Engineer: The target is an ADP-ribosyltransferase domain-containing protein from Vibrio.

Target sequence: KILKSDIKFLSGNMPKLVKDAAKAFYTPSEIDITTMRGCGMTEEGITALLEGMDKQTTYKVSQFFSTTSNEIIANNFSEKHSGYGKTKVLFKVKGNSSSPVIVKNGLQFGDNERERLYSPHAHFVVTHASKSGATFHFTLQEVSKTNNAEVLPH

Starting minibinder: SNGAGLTPEEREEIRRMAEDLKRQYNRLLEELDRVEAAIFQANGEERRRLEAEARELLVEMNGYFIVYRELKRMLQ

Structure prediction before any mutation:
């Protein structure tokens, strides 16, 4: 929901809003945190991940990689983004370089999504895969960056 | 939808703001690529300096990404 006063506020305050959002991004945790990501994937992408697990392929994400600590939210995203050639996938994501999204930038969305973002080029290996019903489950374990990672398939 | 009460002019202003943010994000991503390439060839103090630079780029990029995403949500 957008009011005309909100547009003027955004236009007049854009540099501050960006700076405040940037300040909410802070250092990775000292220990691994487990979060989840729901999405839809093509059969080709799923096959690539299964083969990558066998080969111990290191993957990187090419953009910010959104996860949540709320299982209900992750499952809803997998249902929302499946269909039309895409199969439901649930990732369990283990790593220490995600940052919480704390929305105190005037855009008035809270943190009830319990979102944690991995930065572009975070590196992962697949350590577990299973299928439950029509849904594939993968575990991604964050690993040190290398110069030979493949882009995570979709 | 969040954009239902907006005039075409208001929607265009939001689009312009979002595109400017996307442009800044992409500029920083190109710089991040260059810094990361240098990290893999560096050692010691120089490598640590480059790693700090990459982290600062990511912090700024996060700012642009979050606000961009919220503006795009307003247009849905």
């Amino acid at each position: 929901k957008i009011l005309k006063s909100d547009i003027k506020f955004l236009s007049g305050n854009m540099p501050k809003l960006v700076k405040d959002a940037a300040k909410a991004f802070y250092t990775p945790s000292e220990i691994d945190i487990t979060t989840m990501r729901g999405c839809g994937m093509t059969e080709e992408g799923i096959t690539a991940l299964l083969e990558g697990m066998d080969k111990q392929t290191t993957y990187k994400v090419s953009q910010f990689f959104s996860t949540t600590s709320n299982e209900i939210i992750a499952n809803n995203f997998s249902e929302k983004h499946s269909g039309y050639g895409k199969t439901k996938v649930l990732f369990k994501v283990k790593g220490n370089s995600s940052s919480p999204v704390i929305v105190k930038n005037g855009l008035q969305f809270g943190d009830n999504e319990r979102e944690r973002l991995y930065s572009p080029h975070a590196h992962f290996v697949v350590t577990h895969a299973s299928k439950s019903g029509a849904t594939f489950h993968f575990t991604l374990q964050e690993v040190s960056k290398t110069n030979n990672a493949e882009v995570l398939p979709h | 939808s969040n954009g239902a009460g907006l005039t075409p002019e208001e929607r265009e202003e939001i689009r312009r703001m979002a595109e400017d943010l996307k442009r800044q994000y992409n500029r920083l991503l190109e710089e991040l690529d260059r810094v990361e390439a240098a990290i893999f060839q560096a050692n010691g103090e120089e490598r640590r300096r480059l790693e700090a630079e990459a982290r600062e780029l990511l912090v700024e990029m996060n700012g642009y990404f979050i606000v961009y995403r919220e503006l795009k949500r307003m247009l849905q």

Analyst: The structures and binding effects here are model predictions, so experiments might show something different.

Engineer: The first candidate changes the binder's arginine 16 to glutamine in helix 1 and asparagine 62 to lysine in helix 2. What happens?

Analyst: The pair is predicted to strengthen binding greatly and becomes the incumbent, the design to build on. Lys62 keeps asparagine's contacts with target Phe25 and Phe64, adding hydrogen bonds to Ser99 and the Pro100 backbone. Position 16 has no lasting contact either way, so lysine is the likelier cause, though it is not isolated.

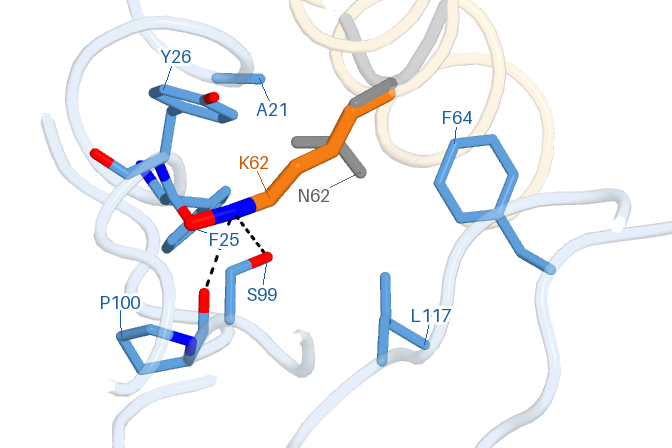
Asparagine 62 to lysine, with the old side chain gray, the new one orange, and target residues including Phe64, Ser99 and Pro100 blue. The close-ups each come from a single predicted structure, whose polar contacts are dashed; only those that persist from model to model count as bonds in the text.

Engineer: What about lysine 62 to isoleucine?

Analyst: The predicted effect is negative, so lysine stays. Isoleucine touches target Phe25, Tyr26, Phe64 and Leu117, but its side chain cannot form hydrogen bonds. The extra nonpolar contact apparently fails to replace them.

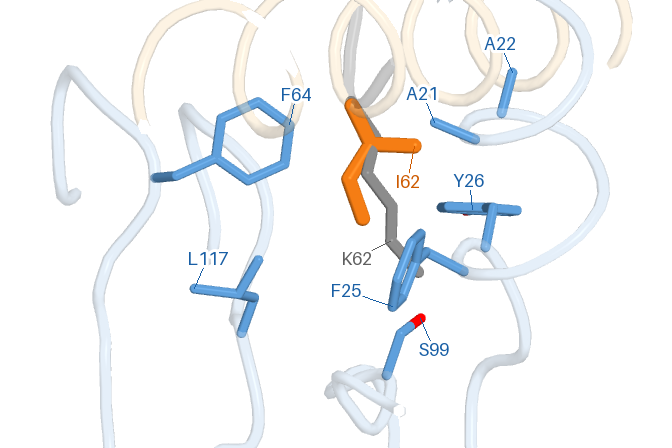
Lysine 62 to isoleucine, with target Phe25, Tyr26, Phe64 and Leu117.

Engineer: And phenylalanine 65 to valine, in helix 2?

Analyst: It is predicted to be very harmful and is dropped. The phenylalanine ring rests against target Phe64 and Leu117, a hydrophobic patch that valine may be too short to cover. This candidate's modelled placement is unreliable, so its contacts are unknown.

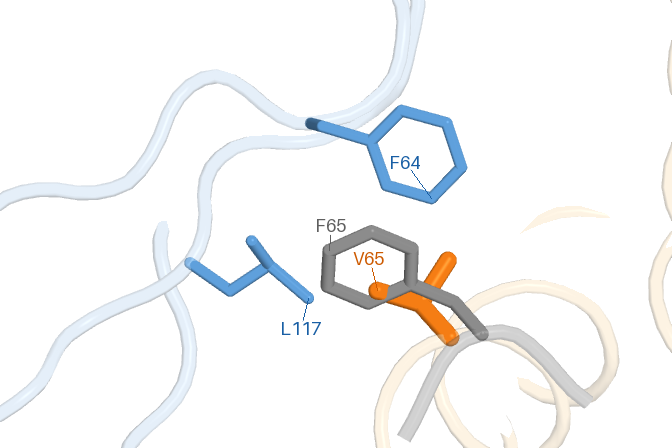
Phenylalanine 65 to valine, with target Phe64 and Leu117.

Engineer: How does phenylalanine 65 to alanine fare?

Analyst: It is predicted to weaken binding greatly, so Phe65 remains. Alanine retains target Phe64 but loses Leu117. Nearby contacts rearrange too: binder Met61 and Lys62 lose Phe64, and binder Leu58 loses Ser119, despite gains such as binder Leu29 meeting His121. Both small replacements suggest that this position needs bulk.

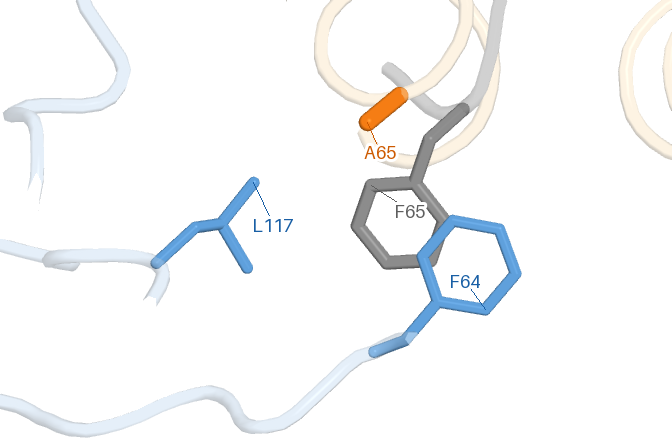
Phenylalanine 65 to alanine, with target Phe64 and Leu117.

Engineer: What of methionine 17 to valine in helix 1, with arginine 69 to glutamine in helix 2?

Analyst: The predicted effect is strongly negative, and neither is kept. Valine retains target Leu10 and Met14 but misses Ser11, which the longer methionine reaches. Neutral glutamine gives up arginine's salt bridge to target Glu115. Either loss could contribute.

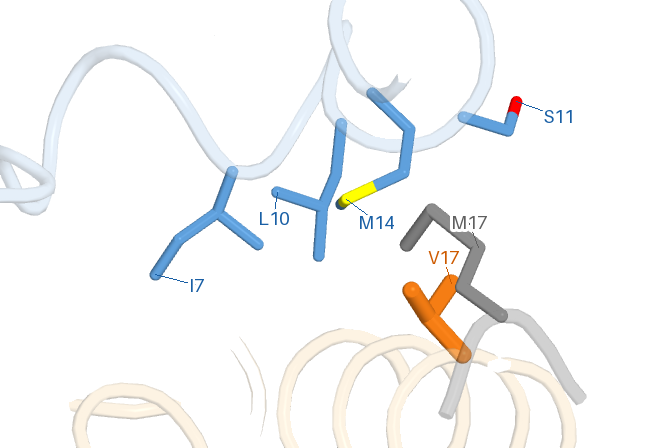
Methionine 17 to valine, with target Leu10, Ser11 and Met14.

Engineer: Next, phenylalanine 40 to tryptophan in helix 1, plus glutamate 70 to alanine in helix 2?

Analyst: Together they are predicted to be harmless, without displacing the incumbent. The larger ring keeps target Thr146 and Asn147 and adds Lys145, while alanine keeps target Phe109 but loses Leu107. Both sites may be tolerant, or their effects may cancel.

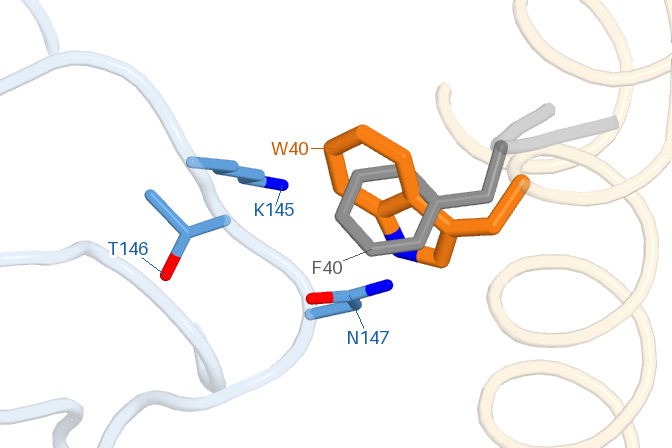
Phenylalanine 40 to tryptophan, with target Lys145, Thr146 and Asn147.

Engineer: How about lysine 62 to asparagine with phenylalanine 65 to tyrosine?

Analyst: This candidate is predicted to be very harmful and is set aside. Asn62 touches only target Phe25, losing Phe64 and the hydrogen bonds, and binder Met61 also loses Phe64. Tyr65 preserves the ring's contacts with target Phe64 and Leu117. Reverting position 62 could explain the result, so tyrosine's own effect is unresolved.

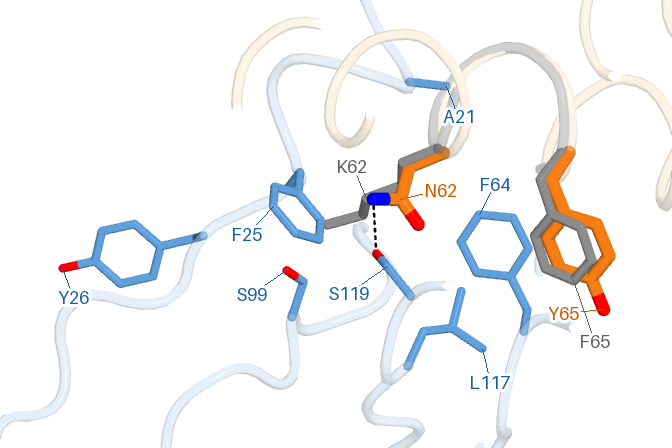
Lysine 62 to asparagine and phenylalanine 65 to tyrosine, with target Phe25, Phe64, Ser99 and Leu117.

Engineer: And lysine 62 to leucine?

Analyst: Leucine is predicted to weaken binding, so the incumbent holds. It lies against target Phe64 but gives up Phe25 and the bonds to Ser99 and Pro100. As with isoleucine, a purely hydrocarbon side chain seems to satisfy only part of this site.

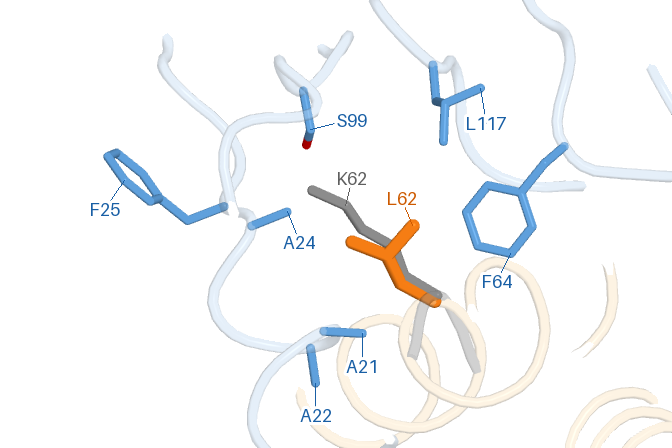
Lysine 62 to leucine, with target Phe25, Phe64 and Ser99.

Engineer: What does methionine 61 to phenylalanine do in helix 2?

Analyst: Its predicted effect is strongly negative, and methionine stays. The ring keeps target Phe64 and adds Pro120, but binder Tyr25 loses Phe64 and binder Lys62 loses its bond to Pro100. A rigid ring may disturb neighbours that flexible methionine accommodates.

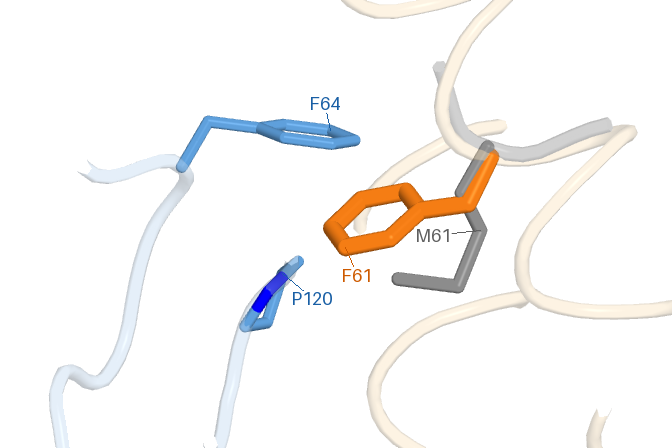
Methionine 61 to phenylalanine, with target Phe64 and Pro120.

Engineer: What about arginine 69 to aspartate?

Analyst: That is predicted to be harmful and is not kept. The salt bridge to target Glu115 gives way to neighbouring negative charges, which probably repel. Binder Arg73 gains a salt bridge with target Glu113, apparently without making up the loss.

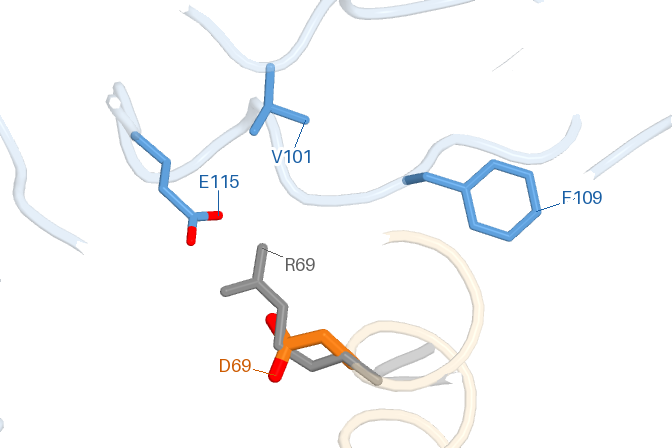
Arginine 69 to aspartate, with target Val101, Phe109 and Glu115.

Engineer: And arginine 69 to lysine with arginine 73 to tyrosine, both in helix 2?

Analyst: The pair is predicted to weaken binding, so both arginines remain. Lys69 preserves the salt bridge to target Glu115, while Tyr73 loses arginine's glancing contact with target Phe109. Arginine's shape at 69 or its charge at 73 might matter, but the contacts do not settle it.

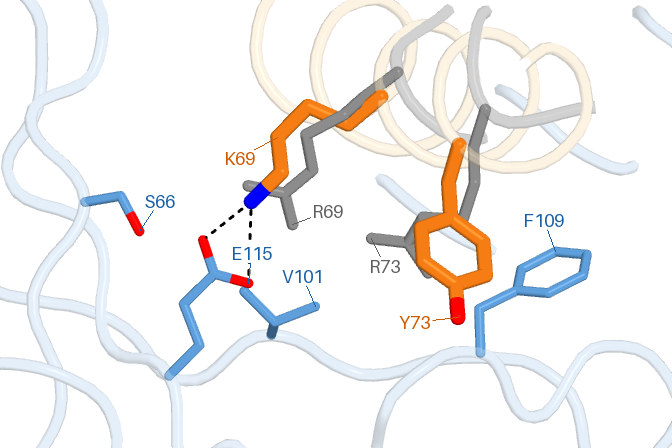
Arginine 69 to lysine and arginine 73 to tyrosine, with target Phe109 and Glu115.

Engineer: How does glutamate 13 to alanine fare in helix 1?

Analyst: The predicted effect is neutral, leaving the incumbent in place. Glutamate lies against target Ile7, which alanine only grazes. That contact seems dispensable, perhaps because a nonpolar partner makes no use of glutamate's charge.

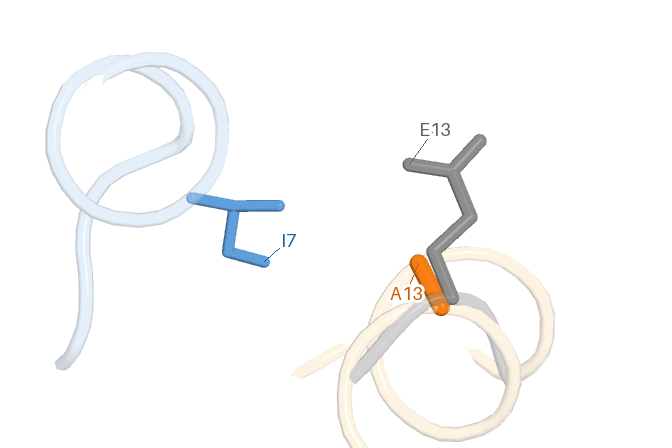
Glutamate 13 to alanine, with target Ile7.

Engineer: What of leucine 29 to valine in helix 1, with glycine 63 to arginine in helix 2?

Analyst: They are predicted to weaken binding greatly and are dropped. Valine loses leucine's faint contact with target Pro120 and His121. Where glycine skims target Val18, Ala21 and Ala22, arginine presses against Val18 and Ala22, and binder Val59 loses Ala22. Crowding against that target helix is plausible, but neither substitution is isolated.

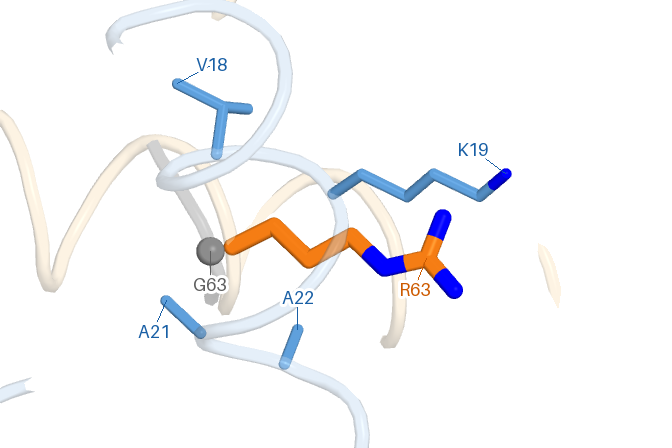
Glycine 63 to arginine, with target Val18, Lys19, Ala21 and Ala22.

Engineer: Next, methionine 74 to tyrosine, near the end of helix 2?

Analyst: It is predicted to be harmless but brings no clear gain, so methionine stays. Tyrosine trades target Leu10 for Ile2 and Leu107, while binder Val67 loses target Met14. One set of hydrophobic contacts appears about as useful as the other.

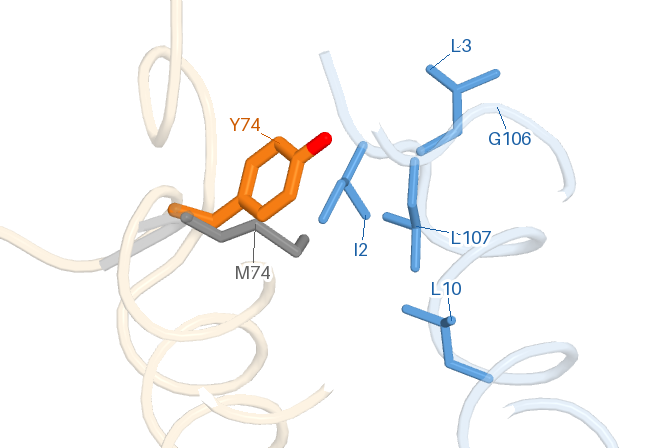
Methionine 74 to tyrosine, with target Ile2, Leu10 and Leu107.

Engineer: And valine 59 to proline, in helix 2?

Analyst: Proline is predicted to be helpful, and this candidate becomes the incumbent. Valine contacts target Ala22 and Tyr26, whereas proline only brushes Ala22. The gains appear on binder helix 1: Tyr25 meets target Gln63, Leu29 meets target Pro120, and Asp33 hydrogen bonds to target His121. Proline restricts the backbone and often bends helices, so it may shift how the binder sits.

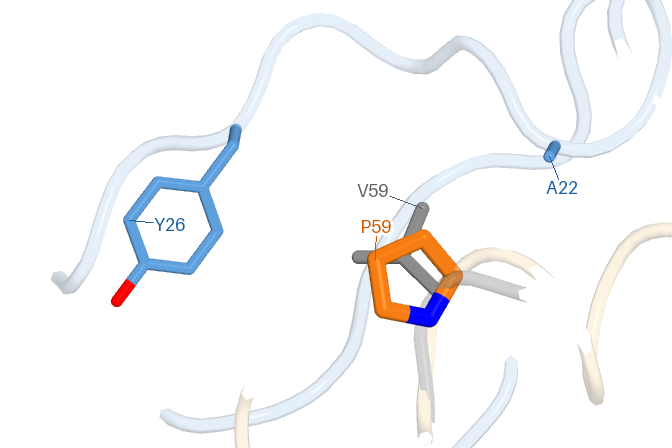
Valine 59 to proline, with target Ala22 and Tyr26.

Engineer: How about glycine 5 to asparagine in the opening loop, with asparagine 26 to aspartate in helix 1?

Analyst: Predicted binding is essentially unchanged, and neither is carried forward. Neither position engages the target consistently before or after, which probably explains the tolerance.

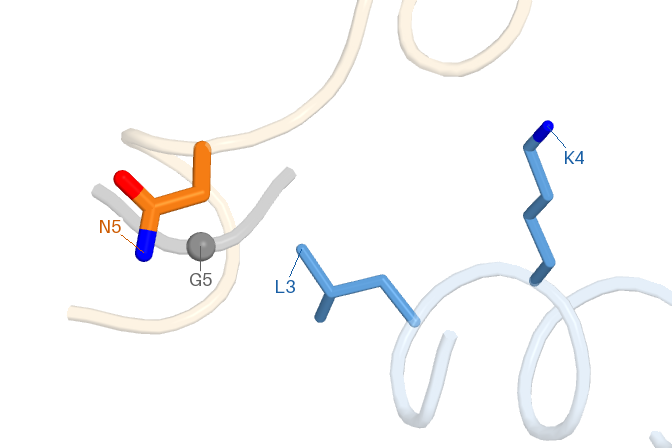
Glycine 5 to asparagine, with target Leu3 and Lys4.

Engineer: What happens with lysine 62 to aspartate and leucine 71 to tryptophan, both in helix 2?

Analyst: The predicted effect is strongly negative, so the incumbent stands. There, Lys62 touches target Phe64 and Leu117 while bonding to Ser99 and Pro100, and Leu71 meets target Leu10. The candidate cannot be placed with confidence. Aspartate lacks lysine's reach and hydrogen bond donor, and tryptophan might be too bulky, but both explanations are tentative.

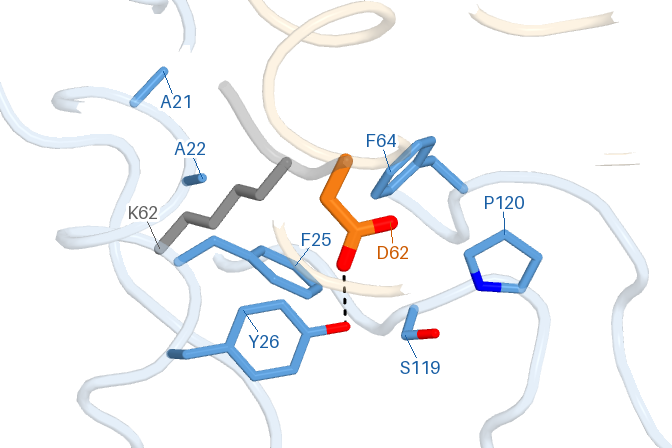
Lysine 62 to aspartate, with target Phe25, Tyr26 and Phe64.

Engineer: And phenylalanine 65 to leucine, with its neighbour isoleucine 66 to valine?

Analyst: The combination is predicted to be very harmful and is discarded. Leu65 keeps target Phe64, and Val66 keeps target Ala21 and Val101, but both smaller side chains lose target Leu117. That echoes alanine at 65 and suggests that covering Leu117 matters, though each substitution's share is unknown.

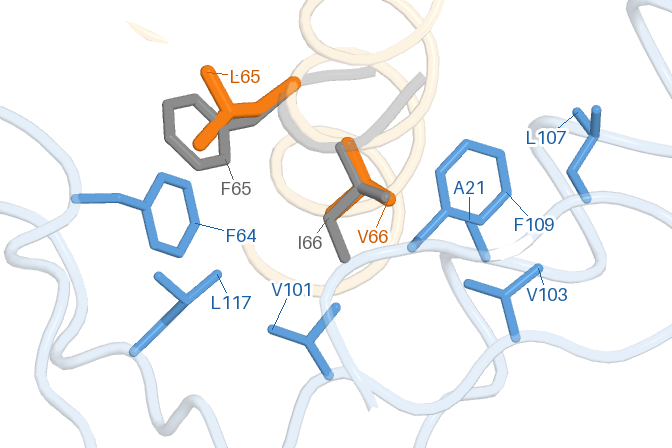
Phenylalanine 65 to leucine and isoleucine 66 to valine, with target Ala21, Phe64, Val101 and Leu117.

Engineer: What about lysine 62 to tyrosine with glutamate 70 to aspartate?

Analyst: These are predicted to be harmless, roughly matching the incumbent without replacing it. Tyr62 loses the bond to target Ser99 but keeps the one to the Pro100 backbone, and adds Ala21, Ala24 and Phe25 to its contacts with Phe64 and Leu117. Asp70 still touches target Phe109. Like lysine, tyrosine has a nonpolar body with a hydrogen bond donor at the tip, which may be what this site needs.

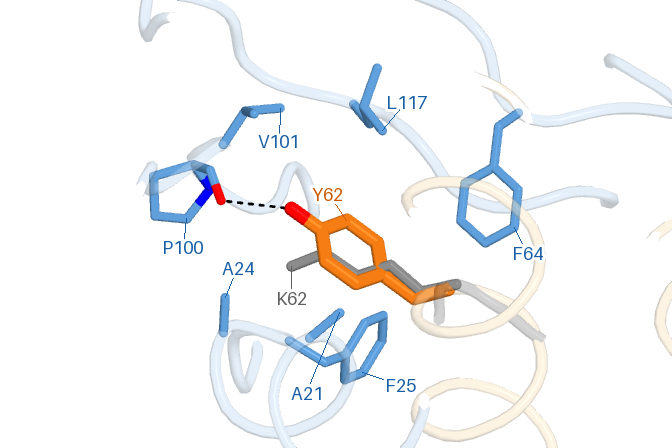
Lysine 62 to tyrosine, with target Ala21, Phe25, Phe64, Pro100 and Leu117.

Engineer: Which design is best overall?

Analyst: The one carrying arginine 16 to glutamine, valine 59 to proline and asparagine 62 to lysine. Together these are predicted to strengthen binding greatly over the start, and the interface is modelled with confidence.

Final sequence: SNGAGLTPEEREEIRQMAEDLKRQYNRLLEELDRVEAAIFQANGEERRRLEAEARELLPEMKGYFIVYRELKRMLQ

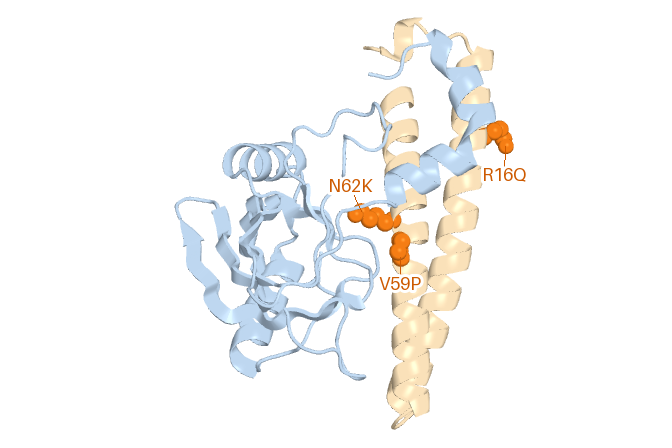
The whole final complex, with the target pale blue, the binder pale orange, and side chains that differ from the start as orange spheres.

Engineer: So what does this target want from a binder?

Analyst: The predictions favor hydrophobic cover for target Phe64 and Leu117 from binder helix 2, with a large ring at 65, flexible methionine at 61 and probably isoleucine at 66. At binder position 62 they favor a long side chain that can donate a hydrogen bond to the target's Pro100 backbone, as lysine and tyrosine do. They also favor arginine at 69, opposite target Glu115, and proline at 59, which accompanies added contact between binder helix 1 and target Gln63, Pro120 and His121. Binder positions 13 and 74 look more forgiving.

The predictions argue against small residues at 65, purely nonpolar ones at 62, phenylalanine at 61 and negative charge at 69. Short polar residues at 62 and bulk at 63 also look risky, although that evidence comes only from paired substitutions.